Mutating a nanobody against a Marivirga lumbricoides ATPase

The target is an ATPase from Marivirga lumbricoides, possibly a single domain of it. Its site spans helices and loops, with aromatic side chains lying beside acidic ones.

Target sequence: MVAIEQINYIKSPSSKIYKTLTTQEGLSNIWTPKLKVKPEIGFVNEFDFDEGYLTKMKVQELRGNKWVLWECIDSDPEWVETKVSFELSENENVTTIVLKHFDWKEMTGFYRWCNYNWAMFLWRLKKYCEK

Starting nanobody: DVQLVESGGGLVQPGGSLRLSCAASGRTVSDYPMGWFRQAPGKAREFVVAINSEGFTLDAVSLEGRFTISRDNAKNTVYLQINSLRPEDTAVYYCASTGGPRAYFFHRLRVYAYWGQGTLVTVSS

Modelled complex:
Amino acid sequence: MVAIEQINYIKSPSSKIYKTLTTQEGLSNIWTPKLKVKPEIGFVNEFDFDEGYLTKMKVQELRGNKWVLWECIDSDPEWVETKVSFELSENENVTTIVLKHFDWKEMTGFYRWCNYNWAMFLWRLKKYCEK
Amino acid sequence: DVQLVESGGGLVQPGGSLRLSCAASGRTVSDYPMGWFRQAPGKAREFVVAINSEGFTLDAVSLEGRFTISRDNAKNTVYLQINSLRPEDTAVYYCASTGGPRAYFFHRLRVYAYWGQGTLVTVSS
Repeated sequence: MVAIEQINYIKSPSSKIYKTLTTQEGLSNIWTPKLKVKPEIGFVNEFDFDEGYLTKMKVQELRGNKWVLWECIDSDPEWVETKVSFELSENENVTTIVLKHFDWKEMTGFYRWCNYNWAMFLWRLKKYCEK
Repeated sequence: DVQLVESGGGLVQPGGSLRLSCAASGRTVSDYPMGWFRQAPGKAREFVVAINSEGFTLDAVSLEGRFTISRDNAKNTVYLQINSLRPEDTAVYYCASTGGPRAYFFHRLRVYAYWGQGTLVTVSS
């Protein structure tokens, strides 16, 4: 099992970052405009990418302003059963975020493409939250 | 209208190499993901390798890196280099282009809207 791991430093309160990562308004501005999201343990978030791939992420864990964990239950075969986590740690006016996309079976070309895209996801999150 | 024309197929011996070409019209090959797929007799069409507008490439892991995509933007042409050919590489090879420029899952057949007619590669001793 392998993991994608990304770190970023965002000049924004962890509450704003957490809200962005857990709401339709937030995620629609940084990932895909076609989605269904609720911050409820057990809810199945749905993300529709323009290519007809509906990605379903079950909300496994939430700790307000600190932690989000999703499990992919339907998507591209390489994503199914993987997990995505966001860990937030605020110090002064900066929040550190650690993103992990873990439980990949192997490091494929698609894995490397997702590694790039998760970095871009965090860049968009940073820009959105710092404005 | 978008047209894709493959060429370069033929009969080759195991262990040999072959380069396929895909000439595109109606679309700039650097603006959209371009991919190579193949279909062996009696089998489903399968992903081989693709390149997106940013130059990122994806290849099928099962093909062990023997297949390489490249493009020549001046000729508006995409290439497939096939090395260390094996009998199981015998198939019709298709060039394809996605419906939209930002296809995220450009390794998957469902995102491709434009297809060439294919070129046959036969590997036999």

Residues are numbered sequentially along each chain, not by an antibody scheme. All structures and binding changes here are computed predictions, not measurements. Each variant mutates the working design, the best nanobody so far, and is compared with it.

What do Tyr104Glu and Arg110Met do in the binder's CDR3 loop? Predicted affinity decreases sharply. Tyr104 originally rests against target Trp79, Phe110, Trp113 and Asn117, and Arg110 against target Tyr53, but the variant cannot be placed reliably. A carboxylate among aromatic rings is plausibly costly, although either mutation could be responsible.

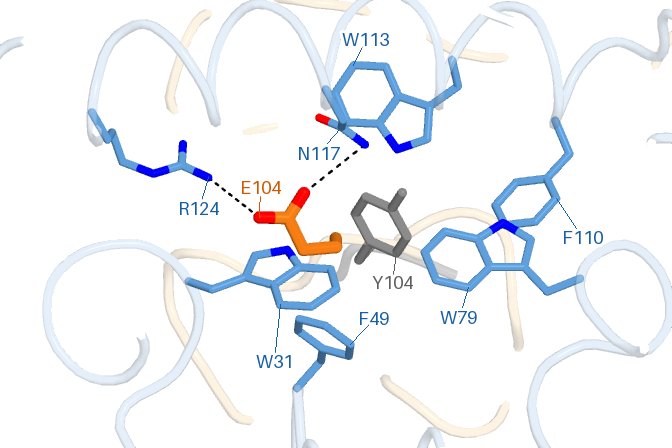
Tyr104Glu near target Trp79, Phe110 and Trp113, with the old side chain gray, the new one orange and target residues blue. In every panel, a dashed line is a polar contact in that particular model; some don't hold up in repeat predictions, and the text doesn't count them.

How do Phe56Ile and Leu58Ile fare in CDR2? Predicted affinity is essentially unchanged, and neither is kept. Position 56 still meets target Trp113 and Tyr116, and position 58 target Gly109 and Trp113, suggesting that this surface accepts several hydrophobic shapes.

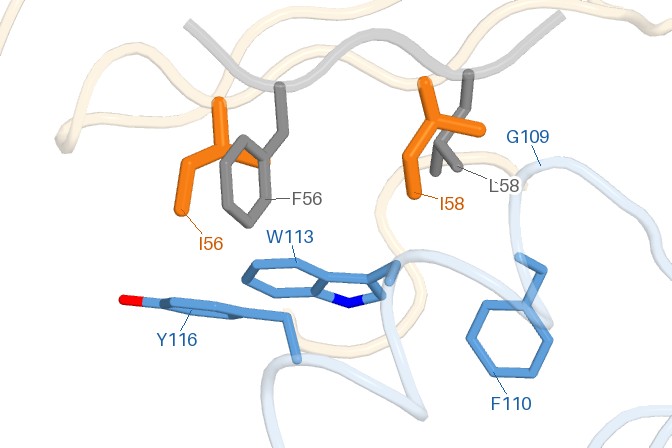
Phe56Ile and Leu58Ile beside target Gly109, Trp113 and Tyr116.

What follows from Gly100Arg in CDR3? The calculation favors it, and it enters the working design. Glycine has no lasting contact, whereas arginine lies against target Glu51 and gains a backbone hydrogen bond with it. A long, positive side chain probably suits this acidic loop.

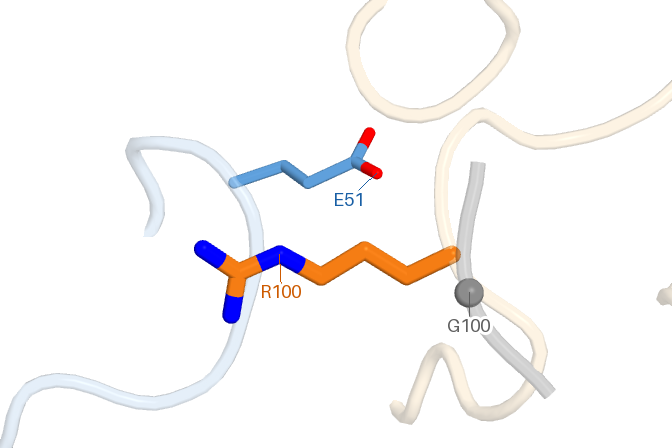
Gly100Arg beside target Glu51.

What about His107Ala in CDR3? Predicted affinity decreases, so histidine stays. Alanine loses the hydrogen bond to target Asp76 and the contact with target Phe110, which binder Tyr104 also stops touching. A methyl group seems too short to bridge these neighbors, and cannot donate a hydrogen bond.

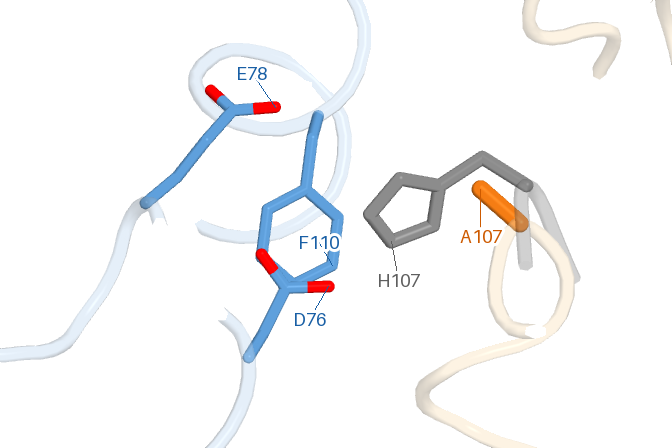
His107Ala near target Asp76, Glu78 and Phe110.

How does Asp59Tyr in CDR2 combine with Phe105Ile in CDR3? The pair is disfavored by the calculation and dropped. Position 59 loses a marginal contact with target Gly109. Ile105 retains target Tyr53 and Phe110 but no longer reaches Phe49 or Asp76, and binder Tyr104 loses several contacts too. Reduced packing may outweigh a new salt bridge from binder Arg100 to target Glu51, though neither mutation is tested alone.

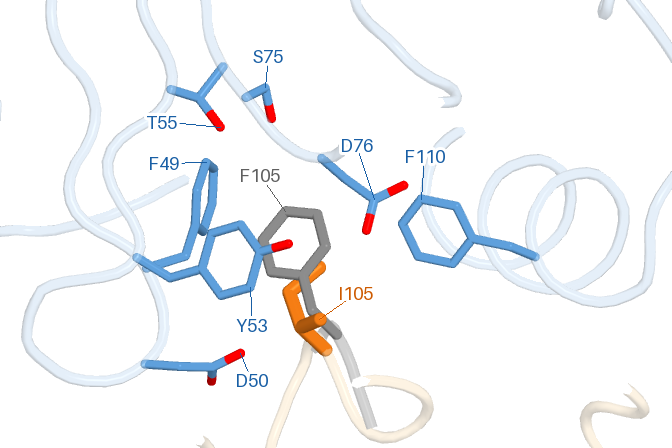
Phe105Ile among target Phe49, Tyr53, Asp76 and Phe110.

What happens with Glu54Ile in CDR2 and His107Lys in CDR3? Predicted affinity holds about level, and the working design stands. Ile54 settles against target Trp113 and Tyr116, while Lys107 keeps the target Phe110 contact and forms salt bridges with Asp76 and Glu78. Lysine appears able to fill histidine's role, but the contacts do not explain why the additions bring no gain.

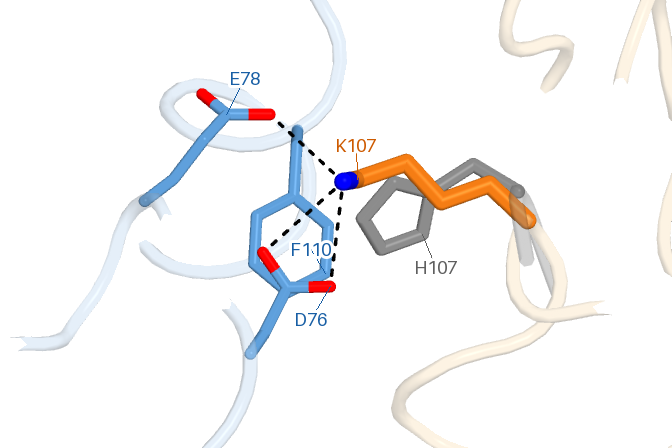
His107Lys with target Asp76, Glu78 and Phe110.

And Phe105Leu with Phe106Tyr, both in CDR3? The calculation strongly disfavors them, so both phenylalanines remain. Phe105 normally nestles among target Phe49, Tyr53, Asp76 and Phe110, with Phe106 against target Trp113; the variant has no dependable modelled arrangement. Losing one ring or adding a hydroxyl to the other may disrupt a close fit.

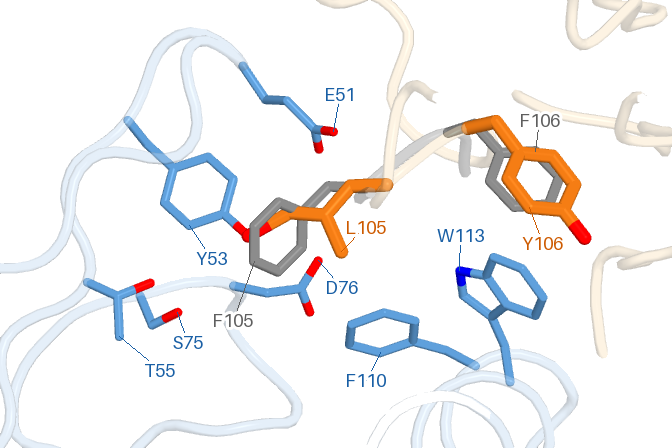
Phe105Leu and Phe106Tyr near target Tyr53, Phe110 and Trp113.

What comes of Ser53Trp in CDR2 and Ala103Ser in CDR3? Predicted affinity increases, and both are carried forward. Trp53 reaches target Trp113, where serine made no steady contact. Ser103 hydrogen bonds to target Glu51, whereas alanine only grazed Asp50. Binder Glu54 also gains a hydrogen bond to target Tyr116. The larger ring, the new hydroxyl or both may contribute.

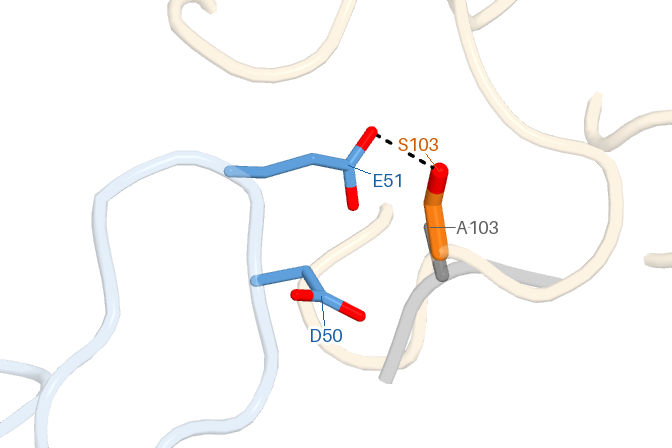
Ala103Ser beside target Asp50 and Glu51.

Where do Phe56Ile in CDR2 and Arg100Lys in CDR3 lead? Predicted affinity decreases, and they are set aside. Ile56 keeps target Trp113 but loses Arg112. Lys100 merely brushes target Asp50, where arginine lay against both Asp50 and Glu51. Since Phe56Ile was tolerated earlier, in a different combination, positive charge alone may be insufficient at position 100.

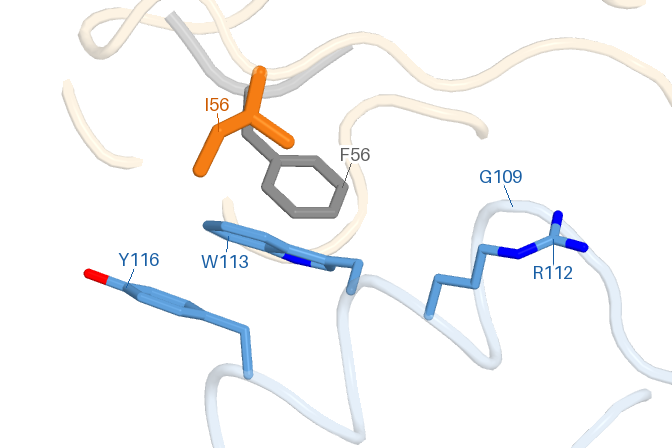
Phe56Ile near target Arg112, Trp113 and Tyr116.

What does Arg110Lys do in CDR3? The calculation shows no clear preference, so arginine stays. Lysine preserves the hydrogen bond to the backbone of target Gly52 and the contact with Tyr53, suggesting that either long, positive donor serves here.

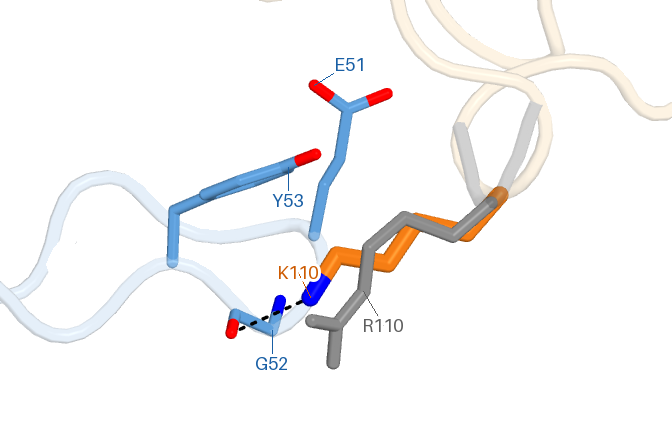
Arg110Lys beside target Gly52 and Tyr53.

How does Leu109Glu fare, next door in CDR3? Predicted affinity hardly moves, and the mutation is not adopted. Neither side chain steadily touches the target, which probably explains why such different chemistry is tolerated.

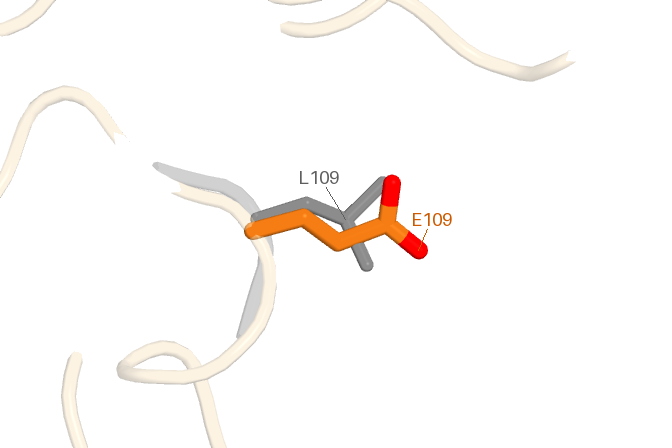
Leu109Glu, with no target residue close enough to draw.

What is the effect of Leu58Met in CDR2 with Tyr104His in CDR3? The pair is favored by the calculation and joins the working design. Leucine touched only target Gly109 at this stage, while flexible methionine also reaches Phe110 and Trp113. His104 keeps tyrosine's contacts with target Trp113, adding a side-chain hydrogen bond to it and a backbone one to Glu51. Elsewhere, binder Asn52 and Val61 gain contacts as Glu54 loses target Tyr116, so the benefit may reflect a wider adjustment.

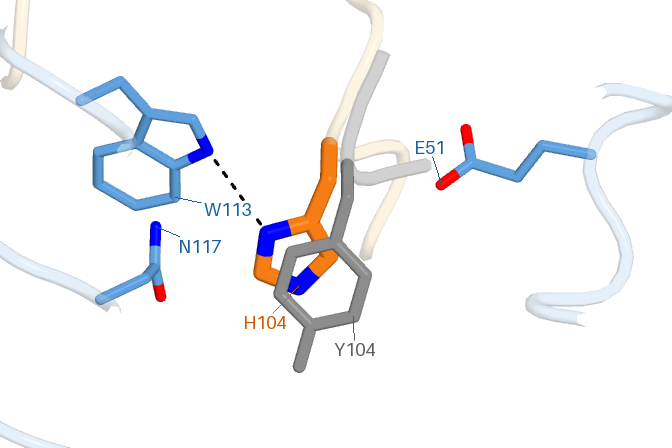
Tyr104His with target Glu51, Trp113 and Asn117.

What about Arg100His and Arg108Trp in CDR3? There is a large decrease in predicted affinity, and both arginines stay. His100 still touches target Asp50 but loses the hydrogen bond to its backbone. Trp108 lies along target Tyr53, Ser75, Asp76 and Pro77, giving up salt bridges with Asp76 and Glu78. Added bulk apparently cannot compensate for removing two positive charges from an acidic interface.

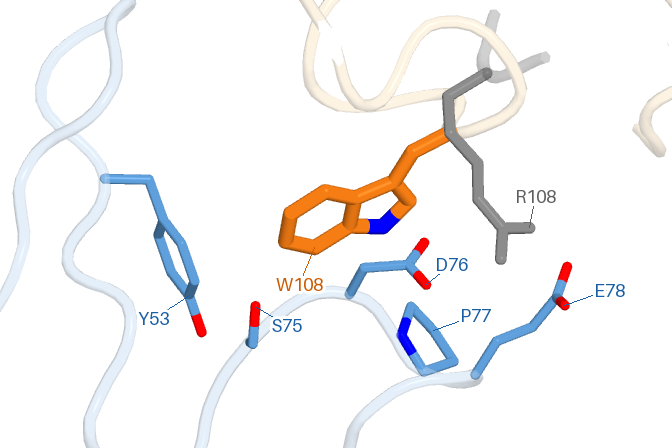
Arg108Trp near target Tyr53, Asp76, Pro77 and Glu78.

What happens when Arg100Gly restores the original CDR3 residue? Predicted affinity decreases, and arginine is retained. Glycine loses the packing and hydrogen bond with target Asp50, and binder Arg110 sits less closely against target Gly52. This single mutation indicates that Arg100 still contributes in its altered surroundings.

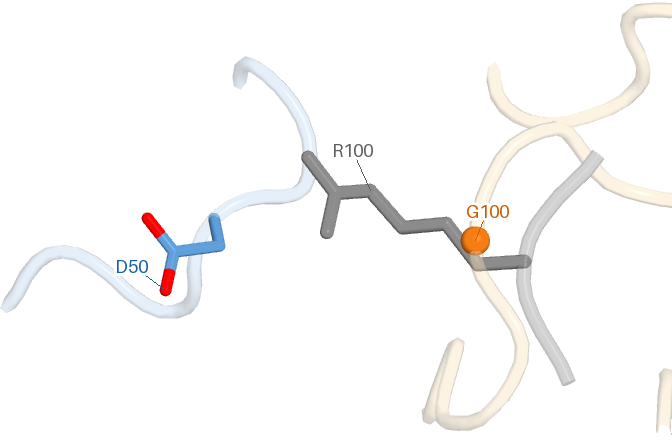
Arg100Gly beside target Asp50.

How do His107Phe and Arg110Tyr fare in CDR3? They are heavily disfavored by the calculation and discarded. His107 and Arg110 hydrogen bond to target Asp76 and Gly52 respectively, while the variant yields no trustworthy placement. Phenylalanine cannot donate such a bond, and tyrosine changes both shape and charge, so either could be at fault.

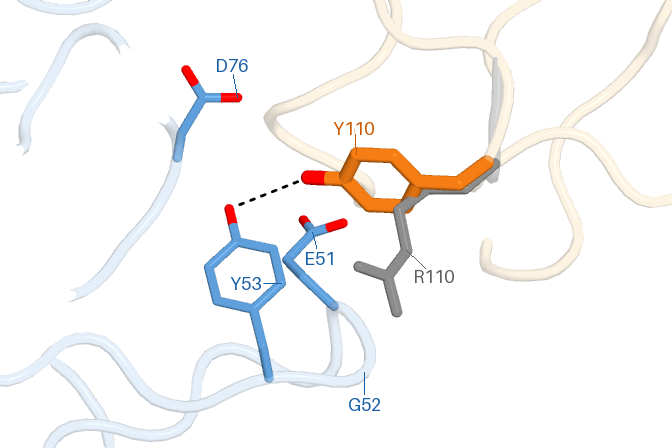
Arg110Tyr near target Glu51, Gly52, Tyr53 and Asp76.

The best design overall carries Ser53Trp, Leu58Met, Gly100Arg, Ala103Ser and Tyr104His. Its predicted affinity is far higher than that of the start, and its interface is modelled with confidence.

Final nanobody: DVQLVESGGGLVQPGGSLRLSCAASGRTVSDYPMGWFRQAPGKAREFVVAINWEGFTMDAVSLEGRFTISRDNAKNTVYLQINSLRPEDTAVYYCASTGRPRSHFFHRLRVYAYWGQGTLVTVSS

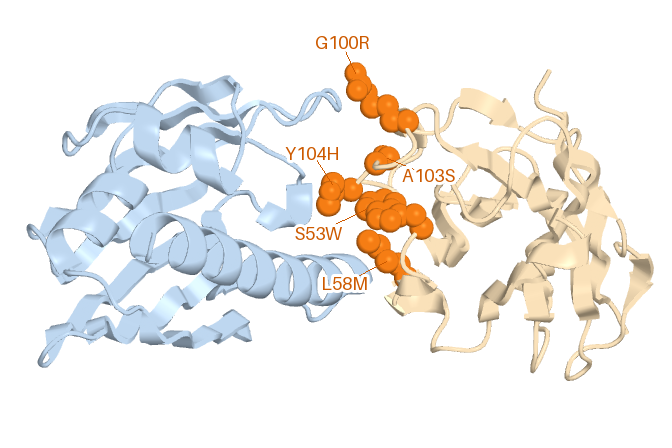
The final complex, with the target pale blue, the binder pale orange and side chains that differ from the start as orange spheres.

What does this target want from a binder? The predictions favor hydrophobic cover around target Phe110 and Trp113, supplied by binder Trp53, Phe56, Met58, Phe105 and Phe106, with His104 adding a ring that can hydrogen bond. For the acidic patches, they favor donors and positive charge: binder Arg100 at target Asp50, Ser103 at Glu51, histidine or perhaps lysine at position 107 facing Asp76, and Arg108 at Asp76 and Glu78. Binder position 110 takes arginine or lysine, and position 109 appears permissive.

The predictions argue against shrinking binder Arg100 or His107. With less certainty, because the mutations come in pairs, they also disfavor an acid at 104, aliphatic residues at 105, tyrosine at 106, and large neutral aromatics in place of the donors at 107, 108 and 110.